# Design review: a minibinder against a LysR family transcriptional regulator

A cysteine, set among leucines and aromatic side chains, marked the hydrophobic pocket of this site on the target, a LysR family transcriptional regulator. The binder was a 69-residue helical minibinder.

Target sequence: MEHKLSLDEFDALEQVSTLKKGAKPSACVNRNAKRLSGIKLIAFRRDGGLELTDNGRQFLFIKQCLDGLRTLADGGSHSLPSAVAQFLARKSHIEAANEPGQWQITERGRESLAESASQA

Starting binder sequence: SELDELISYIESGDFKPAMKAFRKLAERLGAENEYIMLSAQAPFVDEEELKELFIKYYEKLRERERERQ

A model of the two together, with the target as the first chain:
């Protein structure tokens, strides 16, 4: 059993999240659609196009949070998308840096980042 | 049973063996979605929240097991 998405599968998931109504899916989306639908991260809209499910949106958001933590762990401080920053700060994974609008990772955040990697 | 083993780990707060037992049972039941969603959320929650998450997904596995009987 696969326990995480490949980079190609993540790319497809992200592309579905930005797919405009009526737009033709990319080759990347098309080759991954069966698996992503089978694990219920995407579904069909009424018009037959693809969209994220609630699980797909949550999974993509978690990936954005991990990417944010990785960036902070590598670079000291950085800005983050507002929703990502709110979630991570509420969970004590990040804290305000000295520069306004910037964040830095906490020890709790480093533990979660390491735990995520070990579950692979 | 595997379900009994899993819920025992969850209730005692032994979350590492709980995750291992969950993965093994999910693999047998074809419950990839449940494992992926649980494992993705787990690093971001405290122990109280993690227990609640495990119970939520344990119930989904219990349902799948019942459907096979």
């Amino acid at each position: 059993m696969e326990h995480k998405l490949s980079l190609d599968e993540f790319d497809a998931l992200e592309q579905v999240s930005t797919l405009k109504k009526g737009a033709k899916p990319s080759a990347c989306v098309n080759r991954n659609a069966k698996r992503l639908s089978g694990i219920k991260l995407i579904a069909f809209r009424r018009d037959g196009g693809l969209e994220l499910t609630d699980n797909g949106r949550q999974f993509l958001f978690i990936k954005q949070c991990l990417d944010g933590l990785r960036t902070l762990a590598d670079g000291g401080s950085h800005s983050l998308p507002s929703a990502v920053a709110q979630f991570l700060a509420r969970k004590s994974h990040i804290e305000a840096a000295n520069e306004p609008g910037q964040w830095q990772i906490t020890e709790r955040g480093r533990e979660s980042l390491a735990e995520s990697a070990s579950q692979a | 049973s595997e379900l009994d083993e899993l819920i025992s780990y969850i209730e005692s707060g032994d979350f590492k063996p709980a995750m291992k037992a969950f993965r093994k049972l999910a693999e047998r039941l074809g419950a990839e979605n449940e494992y992926i969603m649980l494992s993705a959320q787990a690093p971001f929650v405290d122990e109280e929240e993690l227990k609640e998450l495990f119970i939520k997904y344990y119930e989904k596995l219990r349902e799948r097991e019942r459907e096979r009987q």

All structures and binding changes described here were computed, not measured.

The starting binder engaged mainly through helix 3. Its Phe44 occupied the pocket around target Cys65, while its Ile36, Met37 and Ala40 gathered around target Phe59. Binder Glu32 and Glu49 formed salt bridges with target Arg35 and Lys91, respectively. Each variant was built on, and compared with, the best design so far, called the incumbent.

## V45L

The V45L substitution enhanced predicted affinity for the target. In the binder loop after helix 3, Val45 had made a backbone hydrogen bond to target Arg108, whereas Leu45 only grazed target Lys91 and Arg108. Leucine may have fitted better beside their aliphatic stems, but such light contacts did not clearly explain the gain. The variant became the incumbent.

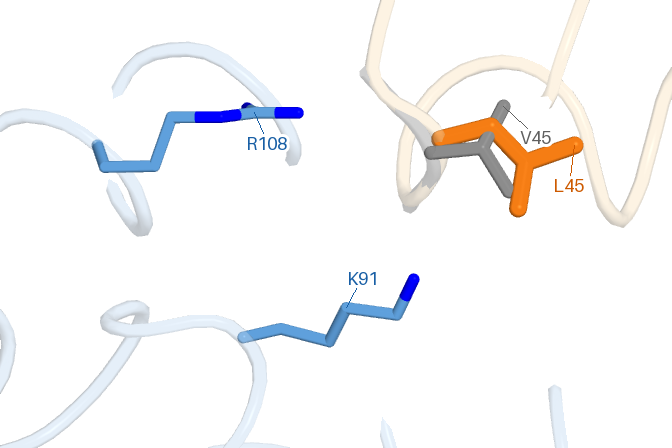
V45L beside target Lys91 and Arg108, with the old side chain in gray, the new one in orange and target residues in blue. Throughout, dashed lines are the polar contacts of just the one model drawn; the text counts only contacts that most of the models share.

## N33H

Predicted affinity declined from the incumbent's with N33H. On binder helix 3, Asn33 had rested against target Ile39 and Lys40 and hydrogen-bonded to target Asn55. Histidine kept these interactions and added a hydrogen bond to the Ile39 backbone, but binder Glu27 and Glu32 lost contact with target Met1. Accommodating the ring may have shifted the binder. Asn33 stayed.

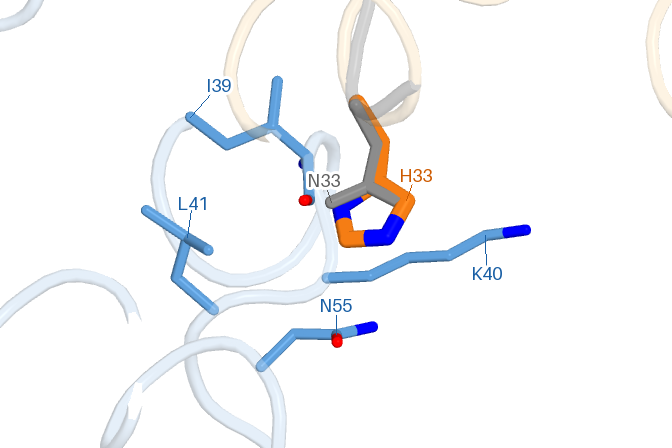
N33H with target Ile39, Lys40, Leu41 and Asn55.

## S39R

In the modelled complex, the S39R variant bound about as favorably as the incumbent. Ser39, on binder helix 3, had only brushed target His3 and Gln119, and arginine lay more fully against both. The cost of ordering a long, flexible side chain may have offset that contact. The mutation was not kept.

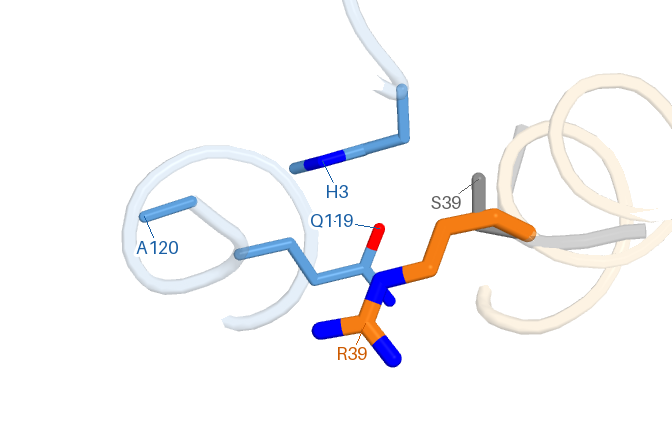
S39R with target His3, Gln119 and Ala120.

## A26M

Judged against the incumbent, A26M conferred no appreciable change in predicted binding. Ala26, on binder helix 2, had made glancing contact with target Met1. Methionine also reached target His3, just as lightly, while binder Glu27 and Tyr35 lost their packing against Met1. The extra bulk found no snug fit, and alanine was retained.

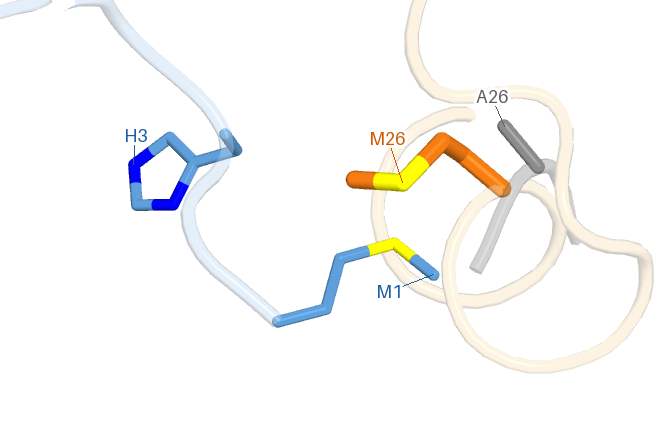
A26M with target Met1 and His3.

## R64D

The predicted effect of R64D on binding was a reduction. Arg64, on binder helix 4, had sat near the like charge of target Lys40, but the much shorter aspartate made no lasting target contact. Elsewhere, binder Ser39 gained a hydrogen bond to target Gln119, and binder Asn33 lost its bond to target Asn55. That loss may have outweighed any relief from repulsion. Arg64 stayed.

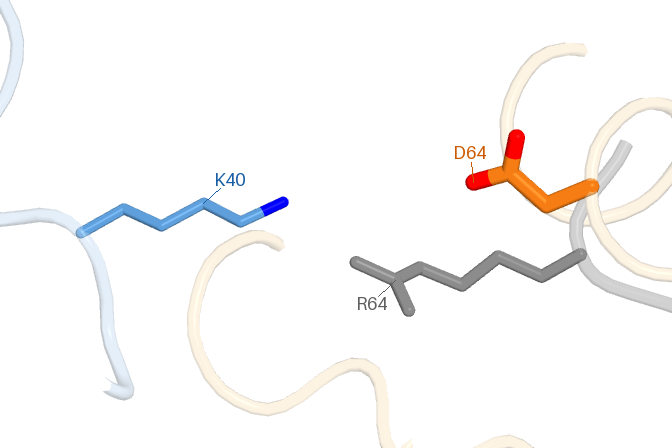
R64D with target Lys40.

## I36F

The I36F substitution sharply reduced predicted affinity. Ile36, on binder helix 3, had nestled against target His3, Ile39 and Phe59. With phenylalanine there, the binder could not be placed reliably. Since both residues are hydrophobic, the likely problem was the size and shape of the ring. The variant was discarded.

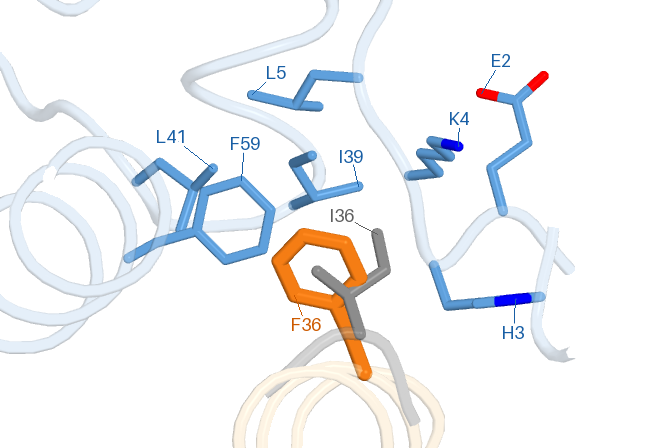
I36F among target residues including His3, Ile39, Leu41 and Phe59.

## E49R

Predicted affinity fell far below the incumbent's with E49R. Glu49, on binder helix 4, had formed a salt bridge with target Lys91, and the variant yielded no trustworthy arrangement of the complex. Reversing the charge presumably turned an attraction into a repulsion. Glu49 was retained.

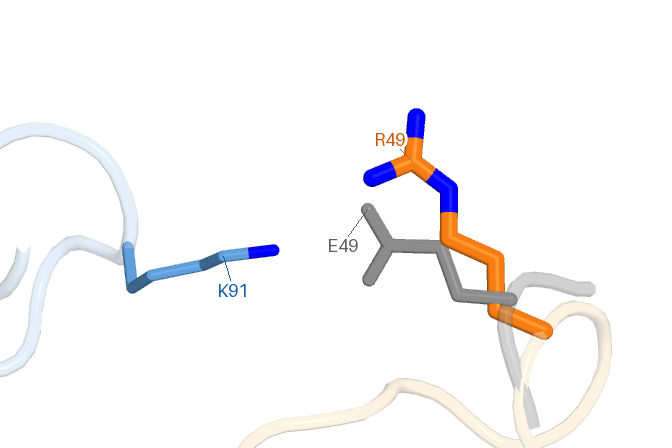
E49R with target Lys91.

## A42S

In the computed complex, the A42S variant bound about as well as the incumbent. Ala42, on binder helix 3, had skimmed target Gln119, and serine formed a hydrogen bond to it. Such bonds often yield little when they replace bonds to water, which may have applied here. The mutation was not carried forward.

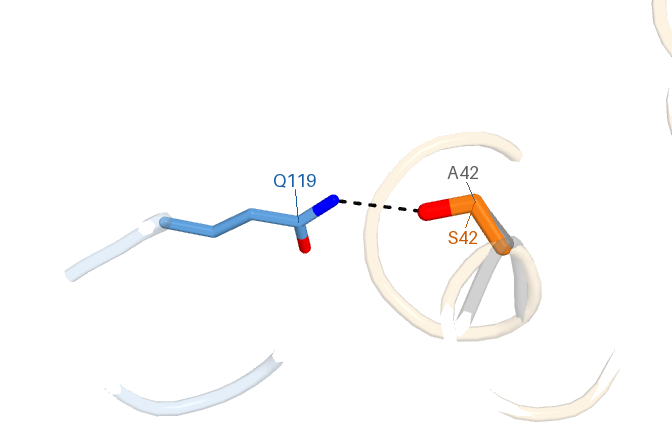
A42S with target Gln119.

## I36N

Relative to the incumbent, I36N conferred greatly diminished predicted binding. Binder Ile36 had supplied a nonpolar surface to target His3, Ile39 and Phe59, and no dependable binding mode emerged with asparagine. An amide of similar size was probably costly to bury there. Together with I36F, this suggested that the position needed both hydrophobicity and a fitting shape. Ile36 stayed.

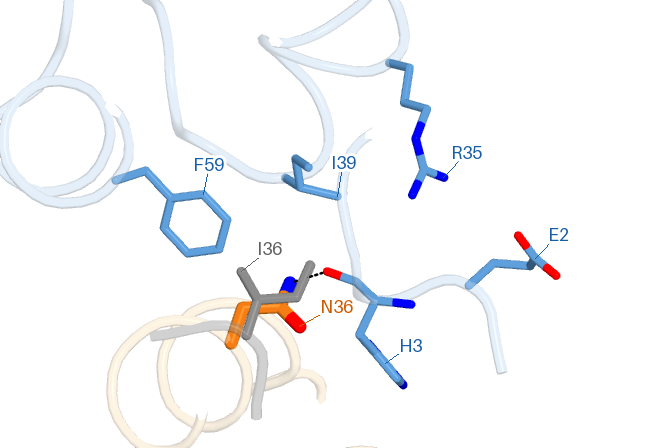
I36N among target residues including His3, Arg35, Ile39 and Phe59.

## K24E

The effect of K24E on predicted binding was neutral. Neither lysine nor glutamate at this position on binder helix 2 made sustained contact with the target, so the reversed charge apparently had no partner to act on. The incumbent was unchanged.

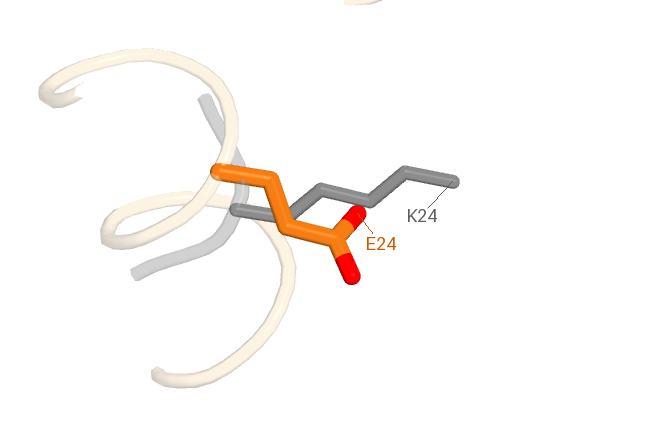
K24E on the binder, with no target residue close enough to be drawn.

## N33D

The N33D substitution enhanced predicted affinity. Binder Asp33 still lay against target Ile39 and Lys40, but traded the hydrogen bond to target Asn55 for a salt bridge with Lys40. The backbone of binder Leu45 also gained a hydrogen bond to target Arg108. Unlike histidine, aspartate offered a complementary charge without extra bulk, which plausibly explained the difference. The incumbent now carried V45L+N33D.

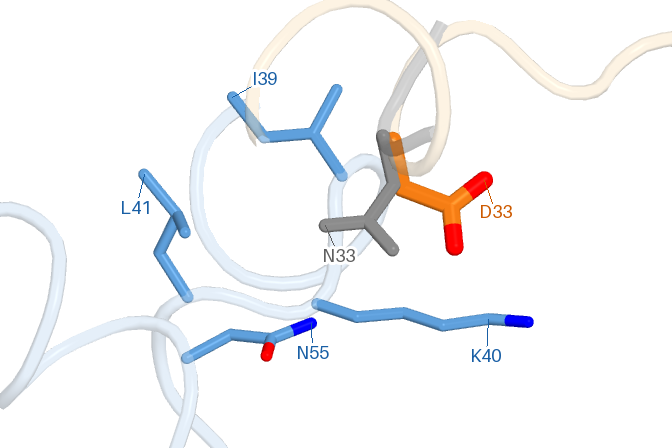
N33D with target Ile39, Lys40, Leu41 and Asn55.

## S39R on the V45L+N33D background

Modelled on this background, the S39R variant again bound about as favorably as the incumbent. Binder Ser39 had made only faint contact with target Gln119, whereas Arg39 leaned against it and formed a backbone hydrogen bond with it. As with A42S, closer contact near the end of the target chain appeared to count for little. Serine stayed.

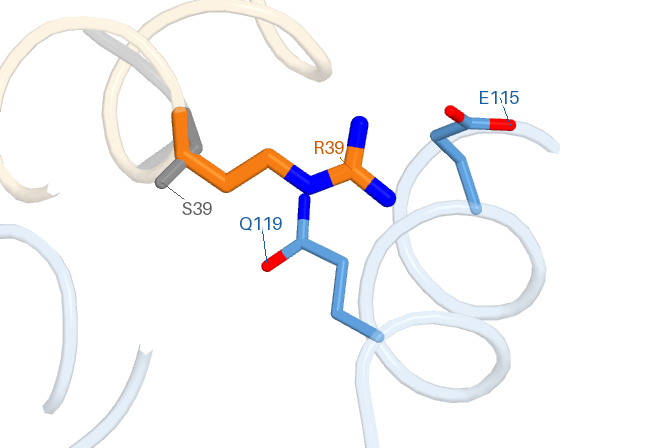
S39R with target Glu115 and Gln119.

## F44D

Against the incumbent, F44D conferred much weaker predicted binding. Phe44, at the end of binder helix 3, had filled the pocket formed by target Cys65, Leu66, Phe87, Leu88 and His93. The aspartate variant could not be positioned with any certainty. Removing the ring and offering a charge to a largely nonpolar pocket probably eliminated a main anchor. The variant was dropped.

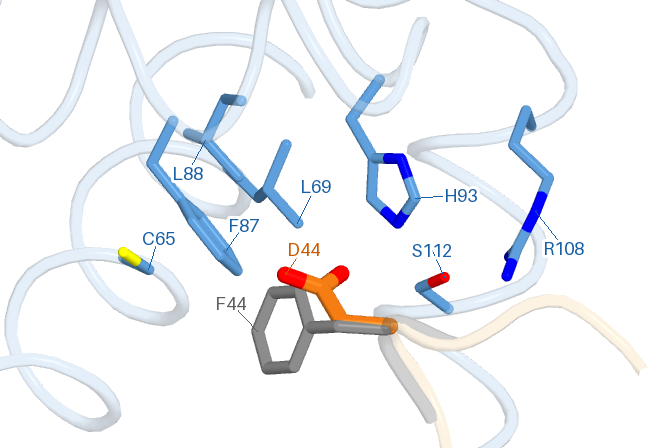
F44D laid onto the earlier design's pose, with target residues including Cys65, Leu69, Phe87, Leu88 and His93.

## E27D

The computed effect of E27D on binding was neutral. Glu27, on binder helix 2, had only just reached target Met1, and the shorter aspartate had no persistent target contact. That marginal interaction seemed dispensable. The incumbent kept Glu27.

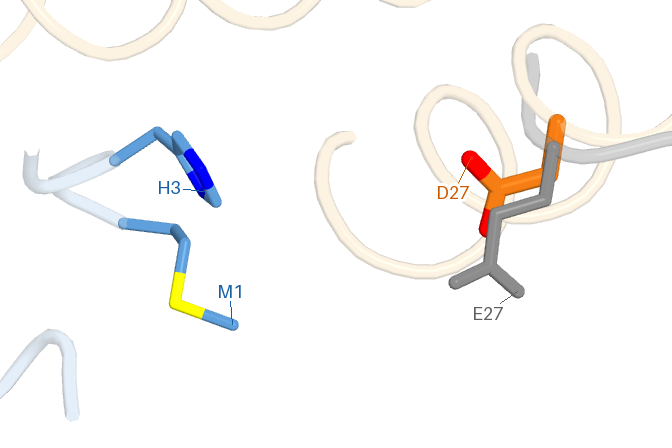
E27D with target Met1 and His3.

## L50R

The L50R substitution greatly enhanced predicted affinity. Leu50, on binder helix 4, had not engaged the target consistently, but arginine reached target Glu115 and formed a salt bridge, despite approaching the positive charge of target Arg108. Binder Phe44 also gained contact with target Ile62, and binder Tyr35 moved from target His3 to Lys4. The new ion pair, perhaps helped by better seating of helix 3, appeared to outweigh the repulsion. This variant became the incumbent.

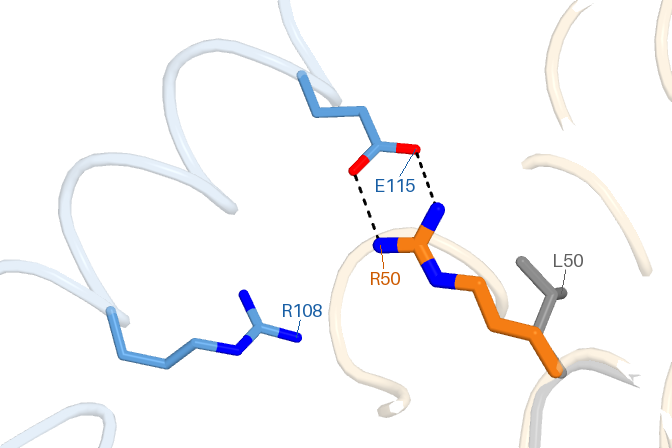
L50R with target Arg108 and Glu115.

## D33N

Predicted affinity declined from the incumbent's with the reversion D33N. Binder Asn33 stayed against target Ile39 and Lys40 and recovered its hydrogen bond to target Asn55, but the salt bridge with Lys40 was gone. Because the two side chains are nearly identical in shape, this supported charge as the source of aspartate's advantage. Asp33 was retained.

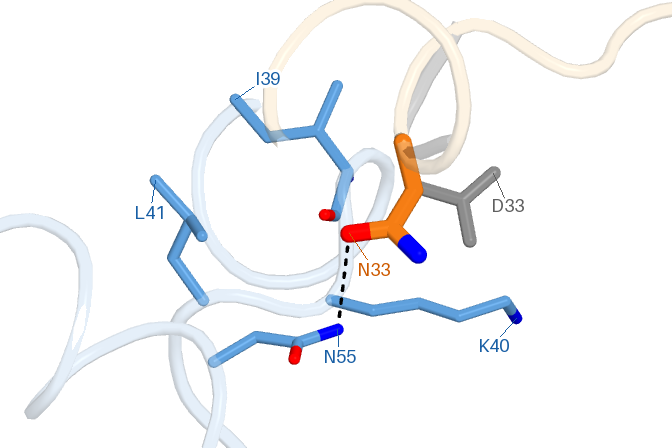
D33N with target Ile39, Lys40, Leu41 and Asn55.

## The final design: N33D+V45L+L50R

The best design carried N33D+V45L+L50R. It was predicted to bind far better than the starting binder, and its interface was modelled with confidence.

Final binder sequence: SELDELISYIESGDFKPAMKAFRKLAERLGAEDEYIMLSAQAPFLDEEERKELFIKYYEKLRERERERQ

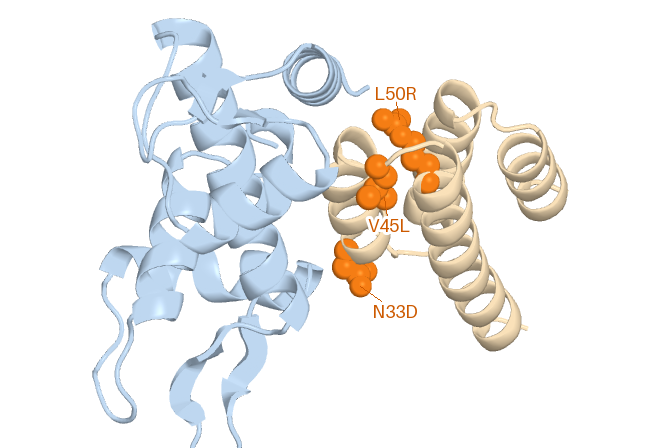
The whole final complex, with the target in pale blue, the binder in pale orange and the side chains that differ from the start as orange spheres.

## What this target wants from a binder

The predictions favored hydrophobic anchors on binder helix 3: phenylalanine at position 44 for the pocket around target Cys65, and isoleucine at position 36 against target Ile39 and Phe59. Binder Met37 and Ala40 extended that surface, while binder Glu32, Gln41 and the Pro43 backbone added polar contacts, although these positions were not varied. Leucine was preferred to valine at binder position 45.

Around the anchors, the predictions favored complementary charges: binder Asp33 for target Lys40, binder Glu49 for target Lys91, and binder Arg50 for target Glu115.

The binder changes most clearly to avoid, by prediction, were aspartate at 44, an aromatic ring or polar amide at 36, and a positive charge at 49. Histidine at 33 and aspartate at 64 carried smaller penalties. The mutations tried on binder helix 2, and added contacts with target Gln119, left predicted binding about where it was.